User: The target is a PPOX class probable F420-dependent enzyme from Amycolatopsis.

Target sequence: MPELTAECRSMIEGRNFAYLGTIRSDGSAAVTPVWVDLIDDHVVVNGAAGRAWTKHLLADPRVTVCVTSLLNPYQCVTINGRVVAHESDDNAEHFAKLVTKYRGGRSLSKLLPDGQQRVIFKIAVDRFGYRTEDPPEETRDLVSASRK

Starting binder sequence: SFLDDLSDEEKKFLKEFIEILKKNKDGKNRKDLEKKLKDFIKKVKKNDDLSSDMKTMFTAHAALILSFIDDPQAVPAIRLVYAQMQQFLKPKI

Computed backbone of the complex, before any changes:
């Protein structure tokens, strides 16, 4: 199994945009925006029970994760992986971690509807890629030389 | 945290961007879209109430769409950025 590089780790751990590619029952691909975590070099996602994508992963463990930088859409990590474990997110503890990462800790009760069950999926990384290009020219005056 | 620190002005700009994208999801009026995105970037850069990160984020993602403005891939680019901006308002995960 390949080890994630520091750059890829940083992208997954950071507050960035993430997408999950899953396999529908007819074999076609679905792409869903998700929140991601990284625990012991496994990509971890969390979803409400009953979402199409959570059902896809329960039926077929094949999964793709794409993470793009919040500040540079030309910077991305691509992961081909498989679900190796899933479990109920008792008391939404992992979801609270994701809410803190992406929204701040004050919002949990506002974001978790009563009775919603959450599922944690642990994704082993089979292959990964990293690509980065200079950010769009339009941003260059916003990140001026005094920062680097 | 990032979202807890969004100002009322930053939320207003986010909603404006979402509306531009929503009205143009089918890609049928590319000249109007191009004008609106260029004007949006100018407004973003001039606004002293937006954080550096939010200015960069808005500008970079509007510029991504502009890079495809004459390309069939503009439609998927618009839809992708629309989905990204929706994550700031309400999680659907």
């Amino acid at each position: 199994m390949p080890e994630l590089t520091a750059e890829c780790r940083s992208m997954i751990e950071g507050r960035n945009f993430a997408y999950l590619g899953t396999i529908r029952s007819d074999g076609s691909a679905a792409v869903t925006p998700v929140w991601v975590d990284l625990i012991d070099d496994h990509v971890v996602v969390n979803g409400a029970a009953g979402r199409a994508w959570t059902k896809h992963l329960l039926a077929d463990p094949r999964v793709t994760v794409c993470v793009t930088s919040l500040l540079n859409p030309y910077q991305c990590v691509t992961i081909n992986g498989r679900v190796v474990a899933h479990e109920s997110d008792d008391n939404a503890e992992h979801f609270a971690k994701l809410v803190t990462k992406y929204r701040g800790g004050r919002s949990l009760s506002k974001l978790l509807p009563d009775g919603q069950q959450r599922v944690i999926f642990k994704i082993a990384v089979d292959r990964f890629g990293y690509r980065t290009e200079d950010p769009p020219e339009e941003t260059r005056d916003l990140v001026s030389a005094s920062r680097k | 945290s990032f979202l807890d620190d969004l100002s009322d002005e930053e939320k207003k700009f986010l909603k404006e961007f979402i509306e531009i994208l929503k009205k143009n999801k089918d890609g049928k009026n590319r000249k109007d879209l191009e004008k609106k995105l260029k004007d949006f970037i100018k407004k973003v850069k001039k606004n002293d109430d937006l954080s550096s990160d939010m200015k960069t984020m808005f500008t970079a993602h509007a510029a991504l769409i502009l890079s495809f403005i004459d390309d069939p891939q503009a439609v998927p680019a618009i839809r992708l950025v629309y989905a990204q901006m929706q994550q700031f308002l309400k999680p659907k995960i």

All structures and changes in binding discussed here are predicted, not measured.

The first candidate has three binder mutations: K to Y at position 45, A to I at position 63 and F to L at position 88. What happens?

Model: Predicted binding is weaker. Binder K45 forms a salt bridge with target D141, hydrogen bonds to the backbone of E138 and rests against L142, whereas Y45 touches only S146. Binder I63 trades target P136 and E138 for T139 and L142, while L88 keeps target F17 and adds L70. The binder also shifts, so no single mutation can be blamed.

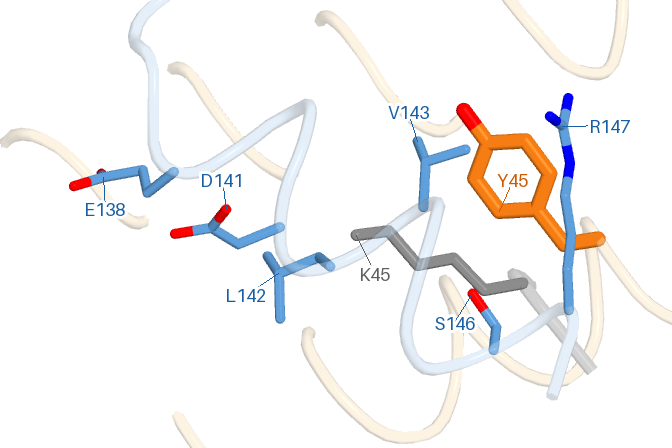
K to Y at position 45 near target E138, D141, L142 and S146, with the old side chain gray, the new one orange and target residues blue. Only one of the repeated predictions is pictured each time, with dashes for its possible hydrogen bonds; the text counts only contacts that most of the models share.

User: What about Q to T at position 84?

Model: That is a predicted loss. In binder helix 4, either residue touches target F17 and hydrogen bonds to Y19. Nearby, binder H61 moves from target P73 to L70 and binder Q87 gains contacts, but these changes do not clearly explain the result.

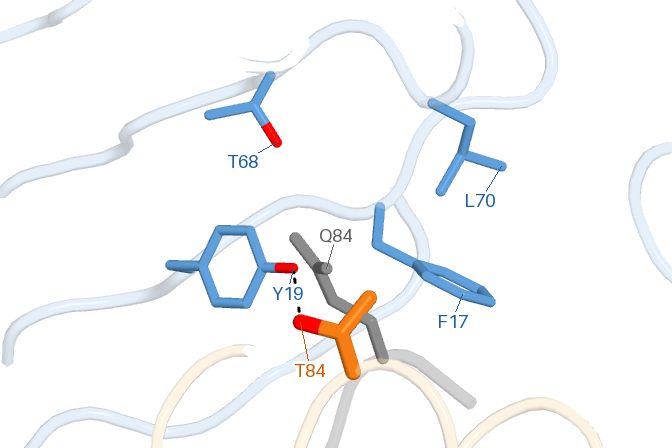
Q to T at position 84, with target F17, Y19, T68 and L70.

User: And K to Q at position 45, on its own?

Model: Predicted binding weakens. Glutamine in this helix 2 position keeps the hydrogen bond to the backbone of target E138 but loses the D141 salt bridge and the L142 contact. This acidic patch probably favors lysine's positive charge and long reach.

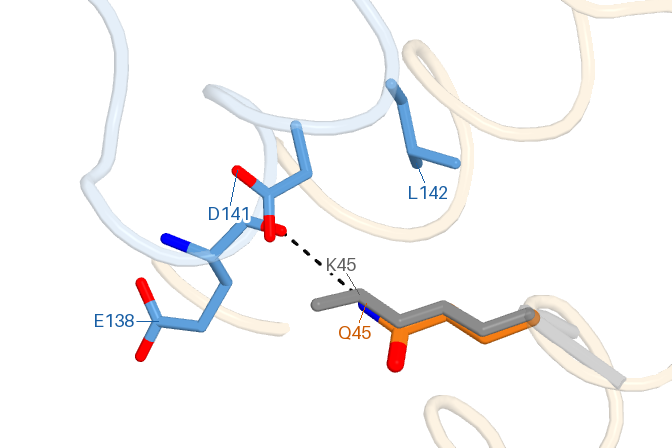
K to Q at position 45, with target E138, D141 and L142.

User: Next come A to Y at position 60, Q to K at position 87 and K to D at position 92.

Model: Together they bring a large predicted loss. In binder helix 3, A60 sits against target P73 and P136; tyrosine keeps P73 but otherwise meets N72 and V143. Binder K87 adds target W35 to its P33 contact, and position 92 has no lasting contact either way. The binder moves, and its K45 loses the salt bridge. Crowding by the tyrosine is plausible, though this candidate does not isolate it.

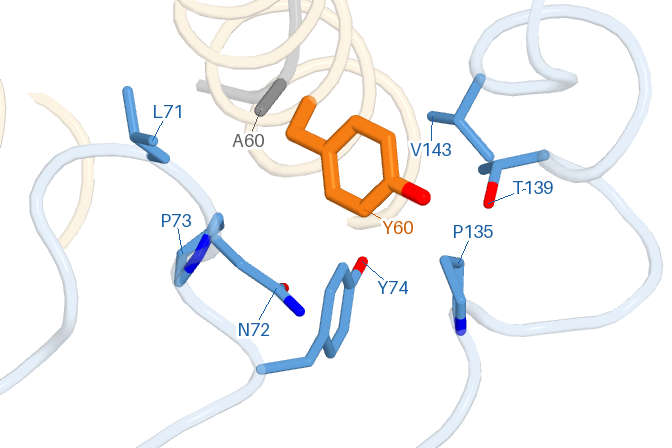
A to Y at position 60, with target N72, P73, T139 and V143.

User: How does the binder fare with L to V at position 3, D to S at position 4 and K to V at position 45?

Model: Predicted binding is much weaker. Binder L3 and D4, in the opening loop, only graze the target around R103, while K45 supplies the salt bridge to target D141, which valine cannot make. The candidate cannot be placed reliably on the target, so its new contacts and each mutation's share are unknown.

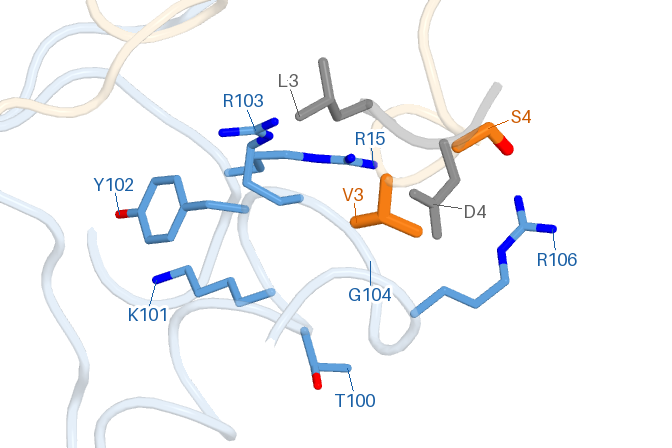
L to V at position 3 and D to S at position 4, laid onto the earlier design's pose, with target R15, R103, G104 and R106.

User: What does A to H at position 60 do alone?

Model: It causes a large predicted loss. No dependable binding arrangement emerges, so histidine's contacts cannot be described. The space that alanine fills against target P73 and P136 is probably too tight for a ring.

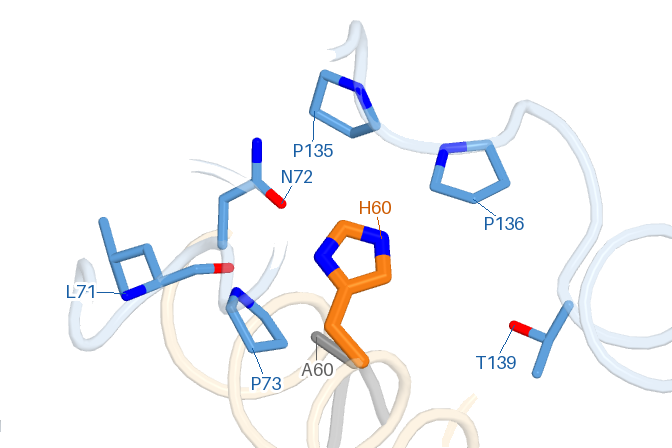
A to H at position 60, with target L71, P73, P136 and T139.

User: And I to T at position 93, the binder's last residue?

Model: Predicted binding falls sharply. Isoleucine lies against target V34 and W35, and its backbone hydrogen bonds to R118. Threonine keeps V34 and that bond but loses W35. The smaller side chain may leave the tryptophan less well covered.

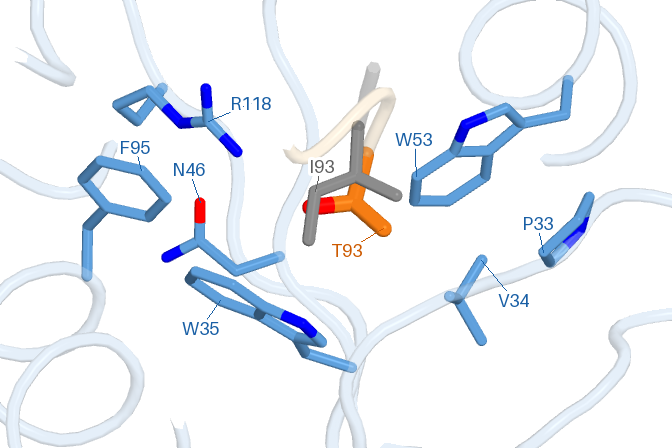
I to T at position 93, with target V34, W35, F95 and R118.

User: What comes of Q to H at position 87?

Model: A large predicted gain, and this candidate becomes the current lead. From binder helix 4, glutamine touches only target P33, whereas histidine also reaches V34 and W35. Its flat ring probably fits this largely nonpolar surface better. Elsewhere, binder M57 meets target F17, binder Q84 hydrogen bonds to the backbone of target A18, and the backbone of binder K92 bonds to target R51.

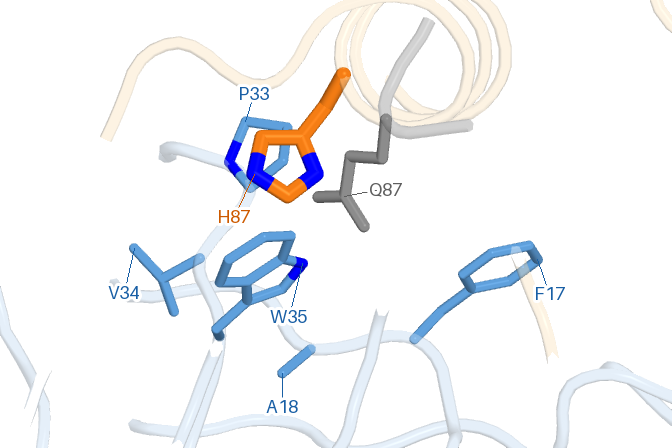
Q to H at position 87, with target P33, V34 and W35.

User: Building on that, what about S to A at position 1, D to L at position 4 and M to I at position 57?

Model: Predicted binding is weaker than the current lead's. Position 1 holds no stable contact before or after. In the lead, binder D4 forms a salt bridge with target R106 and a hydrogen bond to the G105 backbone; leucine gives these up and touches R15. At binder position 57, isoleucine keeps target L70 but exchanges F17 for L71. Binder H61 and Q84 also lose F17. Either the lost charge or the rearrangement around F17 could be responsible.

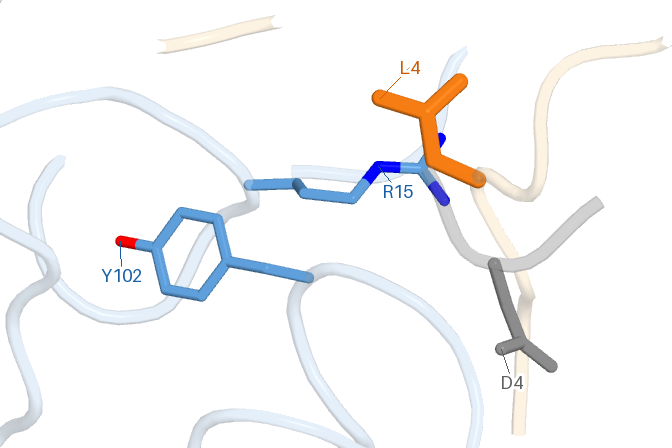
D to L at position 4, with the old binder laid onto the new pose, near target R15 and Y102.

User: Does L to F at position 80 change anything?

Model: Predicted binding is about the same, so the current lead stays. Both side chains in this helix 4 position lean on target Y19. Hydrogen bonds rearrange elsewhere and binder H87 loses target W35, but overall the aromatic ring offers no evident advantage.

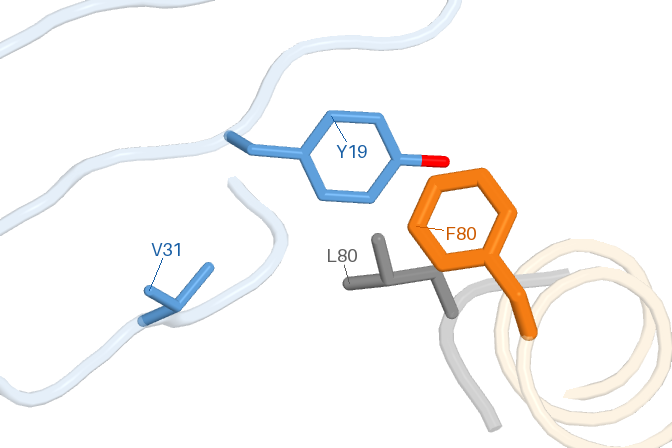
L to F at position 80, with target Y19 and V31.

User: And L to I at position 64?

Model: The result is a predicted loss. Both residues contact target P73 and Y74 from helix 3, but binder H61 now loses target P73, and binder I93 loses target W35 and F95. Binder K11 also approaches target R103, a like charge. Isoleucine branches close to the backbone, which may disturb how the helix sits.

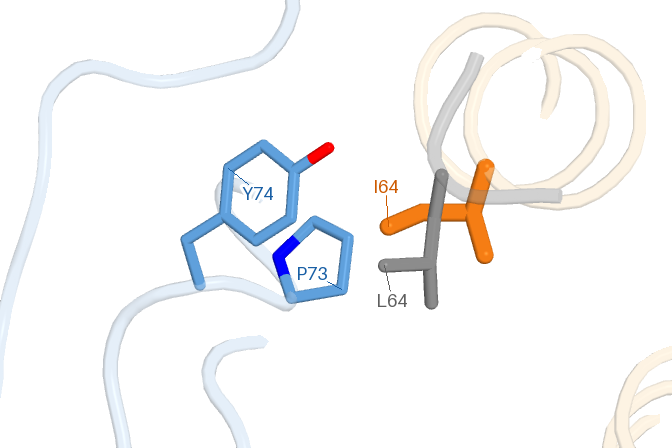
L to I at position 64, with target P73 and Y74.

User: The next candidate combines E to K at position 16, L to F at position 64 and H to Q at position 87.

Model: Its predicted binding is far weaker. Binder position 16 has no persistent target contact, and F64 still meets target P73 and Y74. Restoring binder Q87 gives up target V34 and W35, and the other contacts that arrived with histidine disappear too. That reversal is the likeliest cause, given histidine's effect alone, though the other mutations may contribute.

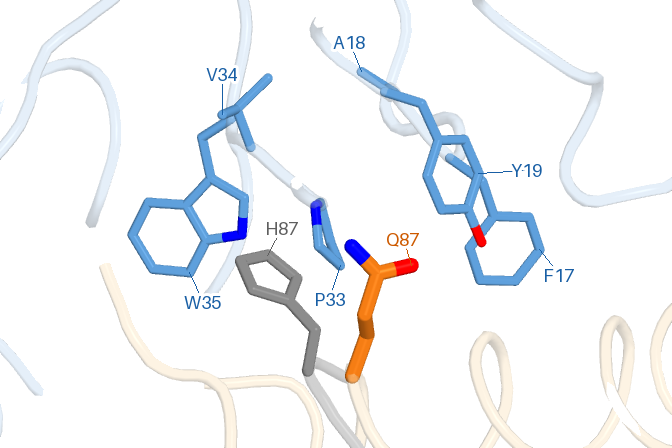
H to Q at position 87, with target P33, V34 and W35.

User: What about T to I at position 56, L to M at position 64 and I to N at position 93?

Model: Predicted binding is stronger, making this the current lead. In binder helix 3, I56 keeps threonine's contacts with target L71 and T139 and adds L142 and V143, nonpolar partners that suit isoleucine. Binder M64 retains target P73 and Y74. Binder N93 keeps target V34, W35, F95 and the bond to R118, and adds a hydrogen bond to the W35 backbone. Unlike threonine earlier, it preserves the tryptophan contact. The gain belongs to the set, since none of these mutations appears alone.

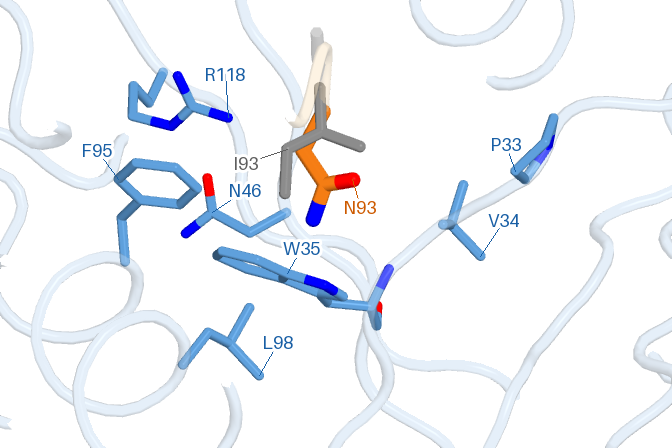
I to N at position 93, with target V34, W35, F95 and R118.

User: From there, how does A to L at position 60 turn out?

Model: It gives a large predicted loss. Alanine's fit against target P73 and P136 gives way to a complex too uncertain to interpret. Since tyrosine, histidine and now nonpolar leucine all accompany large losses, size is probably the obstacle.

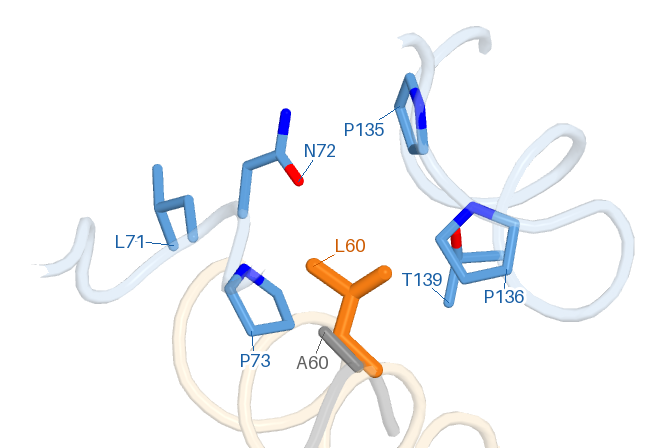
A to L at position 60, with target L71, P73, P136 and T139.

User: And S to L at position 52?

Model: Predicted binding is essentially unchanged, and the mutation is not kept. Serine, early in binder helix 3, only brushes target L142 and S146, while leucine settles against both. Added contact at this apparent edge of the interface seems to count for little.

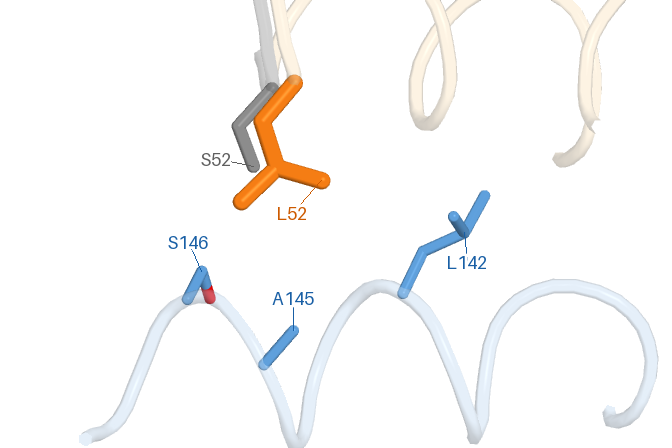
S to L at position 52, with target L142, A145 and S146.

User: What follows from D to K at position 4, K to R at position 11 and L to A at position 80?

Model: There is no clear predicted change, so the current lead stands. In this lead, binder D4 only skims target R103 and R106, and K4 skims R103. Binder K11 has no regular partner, whereas R11 comes near the like charges of target R103 and K110. Binder A80 still touches target Y19 and adds a hydrogen bond through its backbone. These positions look tolerant, although opposing effects could cancel.

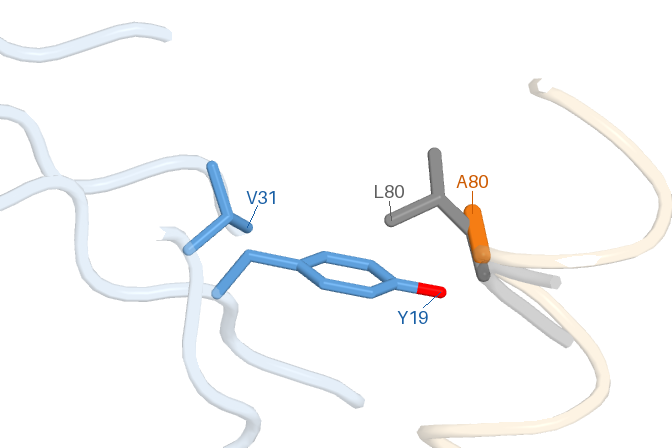
L to A at position 80, with target Y19 and V31.

User: How about L to W at position 89?

Model: Predicted binding drops. Both residues in this helix 4 position make only glancing contact with target R103. However, binder D5 loses its salt bridge to R103, binder L6 loses contact with that same arginine, and binder F88 leaves target F17. The bulky ring may disrupt its neighbors.

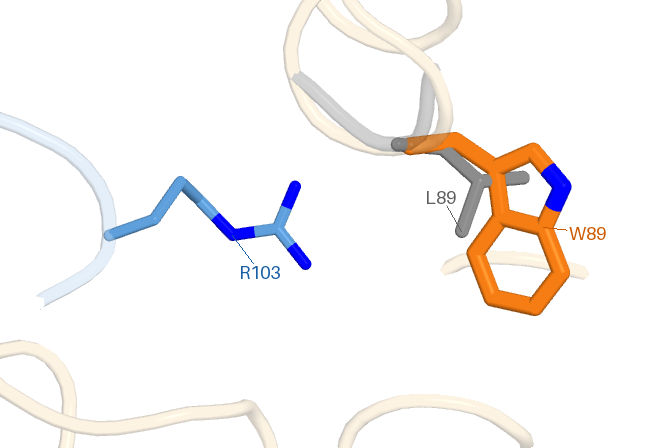
L to W at position 89, with target R103.

User: Which design is best overall?

Model: The current lead, which carries Q to H at position 87, T to I at position 56, L to M at position 64 and I to N at position 93. Its interface is confidently modelled, and its predicted binding is much stronger than the starting binder's.

Final binder sequence: SFLDDLSDEEKKFLKEFIEILKKNKDGKNRKDLEKKLKDFIKKVKKNDDLSSDMKIMFTAHAAMILSFIDDPQAVPAIRLVYAQMQHFLKPKN

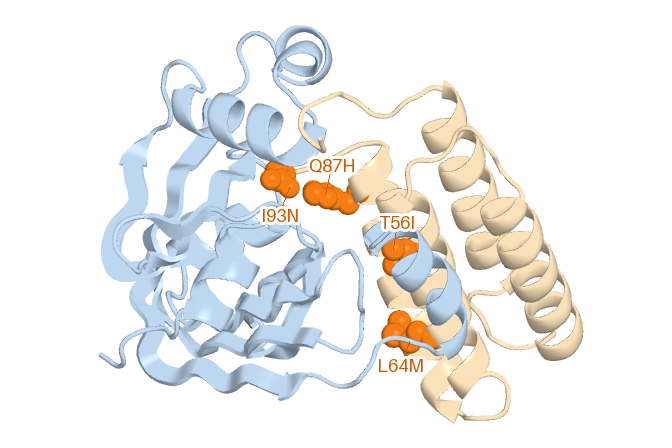
The final complex, with the target pale blue, the binder pale orange and side chains that differ from the start as orange spheres.

User: What does this target want from a binder?

Model: The predictions favor histidine at binder position 87 against target P33, V34 and W35, the best-supported improvement. They also favor a small residue, alanine, at 60 against target P73 and P136, lysine at 45 facing target D141, and glutamine over threonine at 84 beside target F17 and Y19.

Three residues are favored as a group: nonpolar isoleucine at 56 against target L71, L142 and V143, flexible methionine at 64 against target P73 and Y74, and asparagine at 93, which stays in contact with target W35. Positions 52 and 80 appear more forgiving.

The predictions argue against bulk at 60, removing the positive charge at 45, isoleucine at 64, threonine at 93 and tryptophan at 89.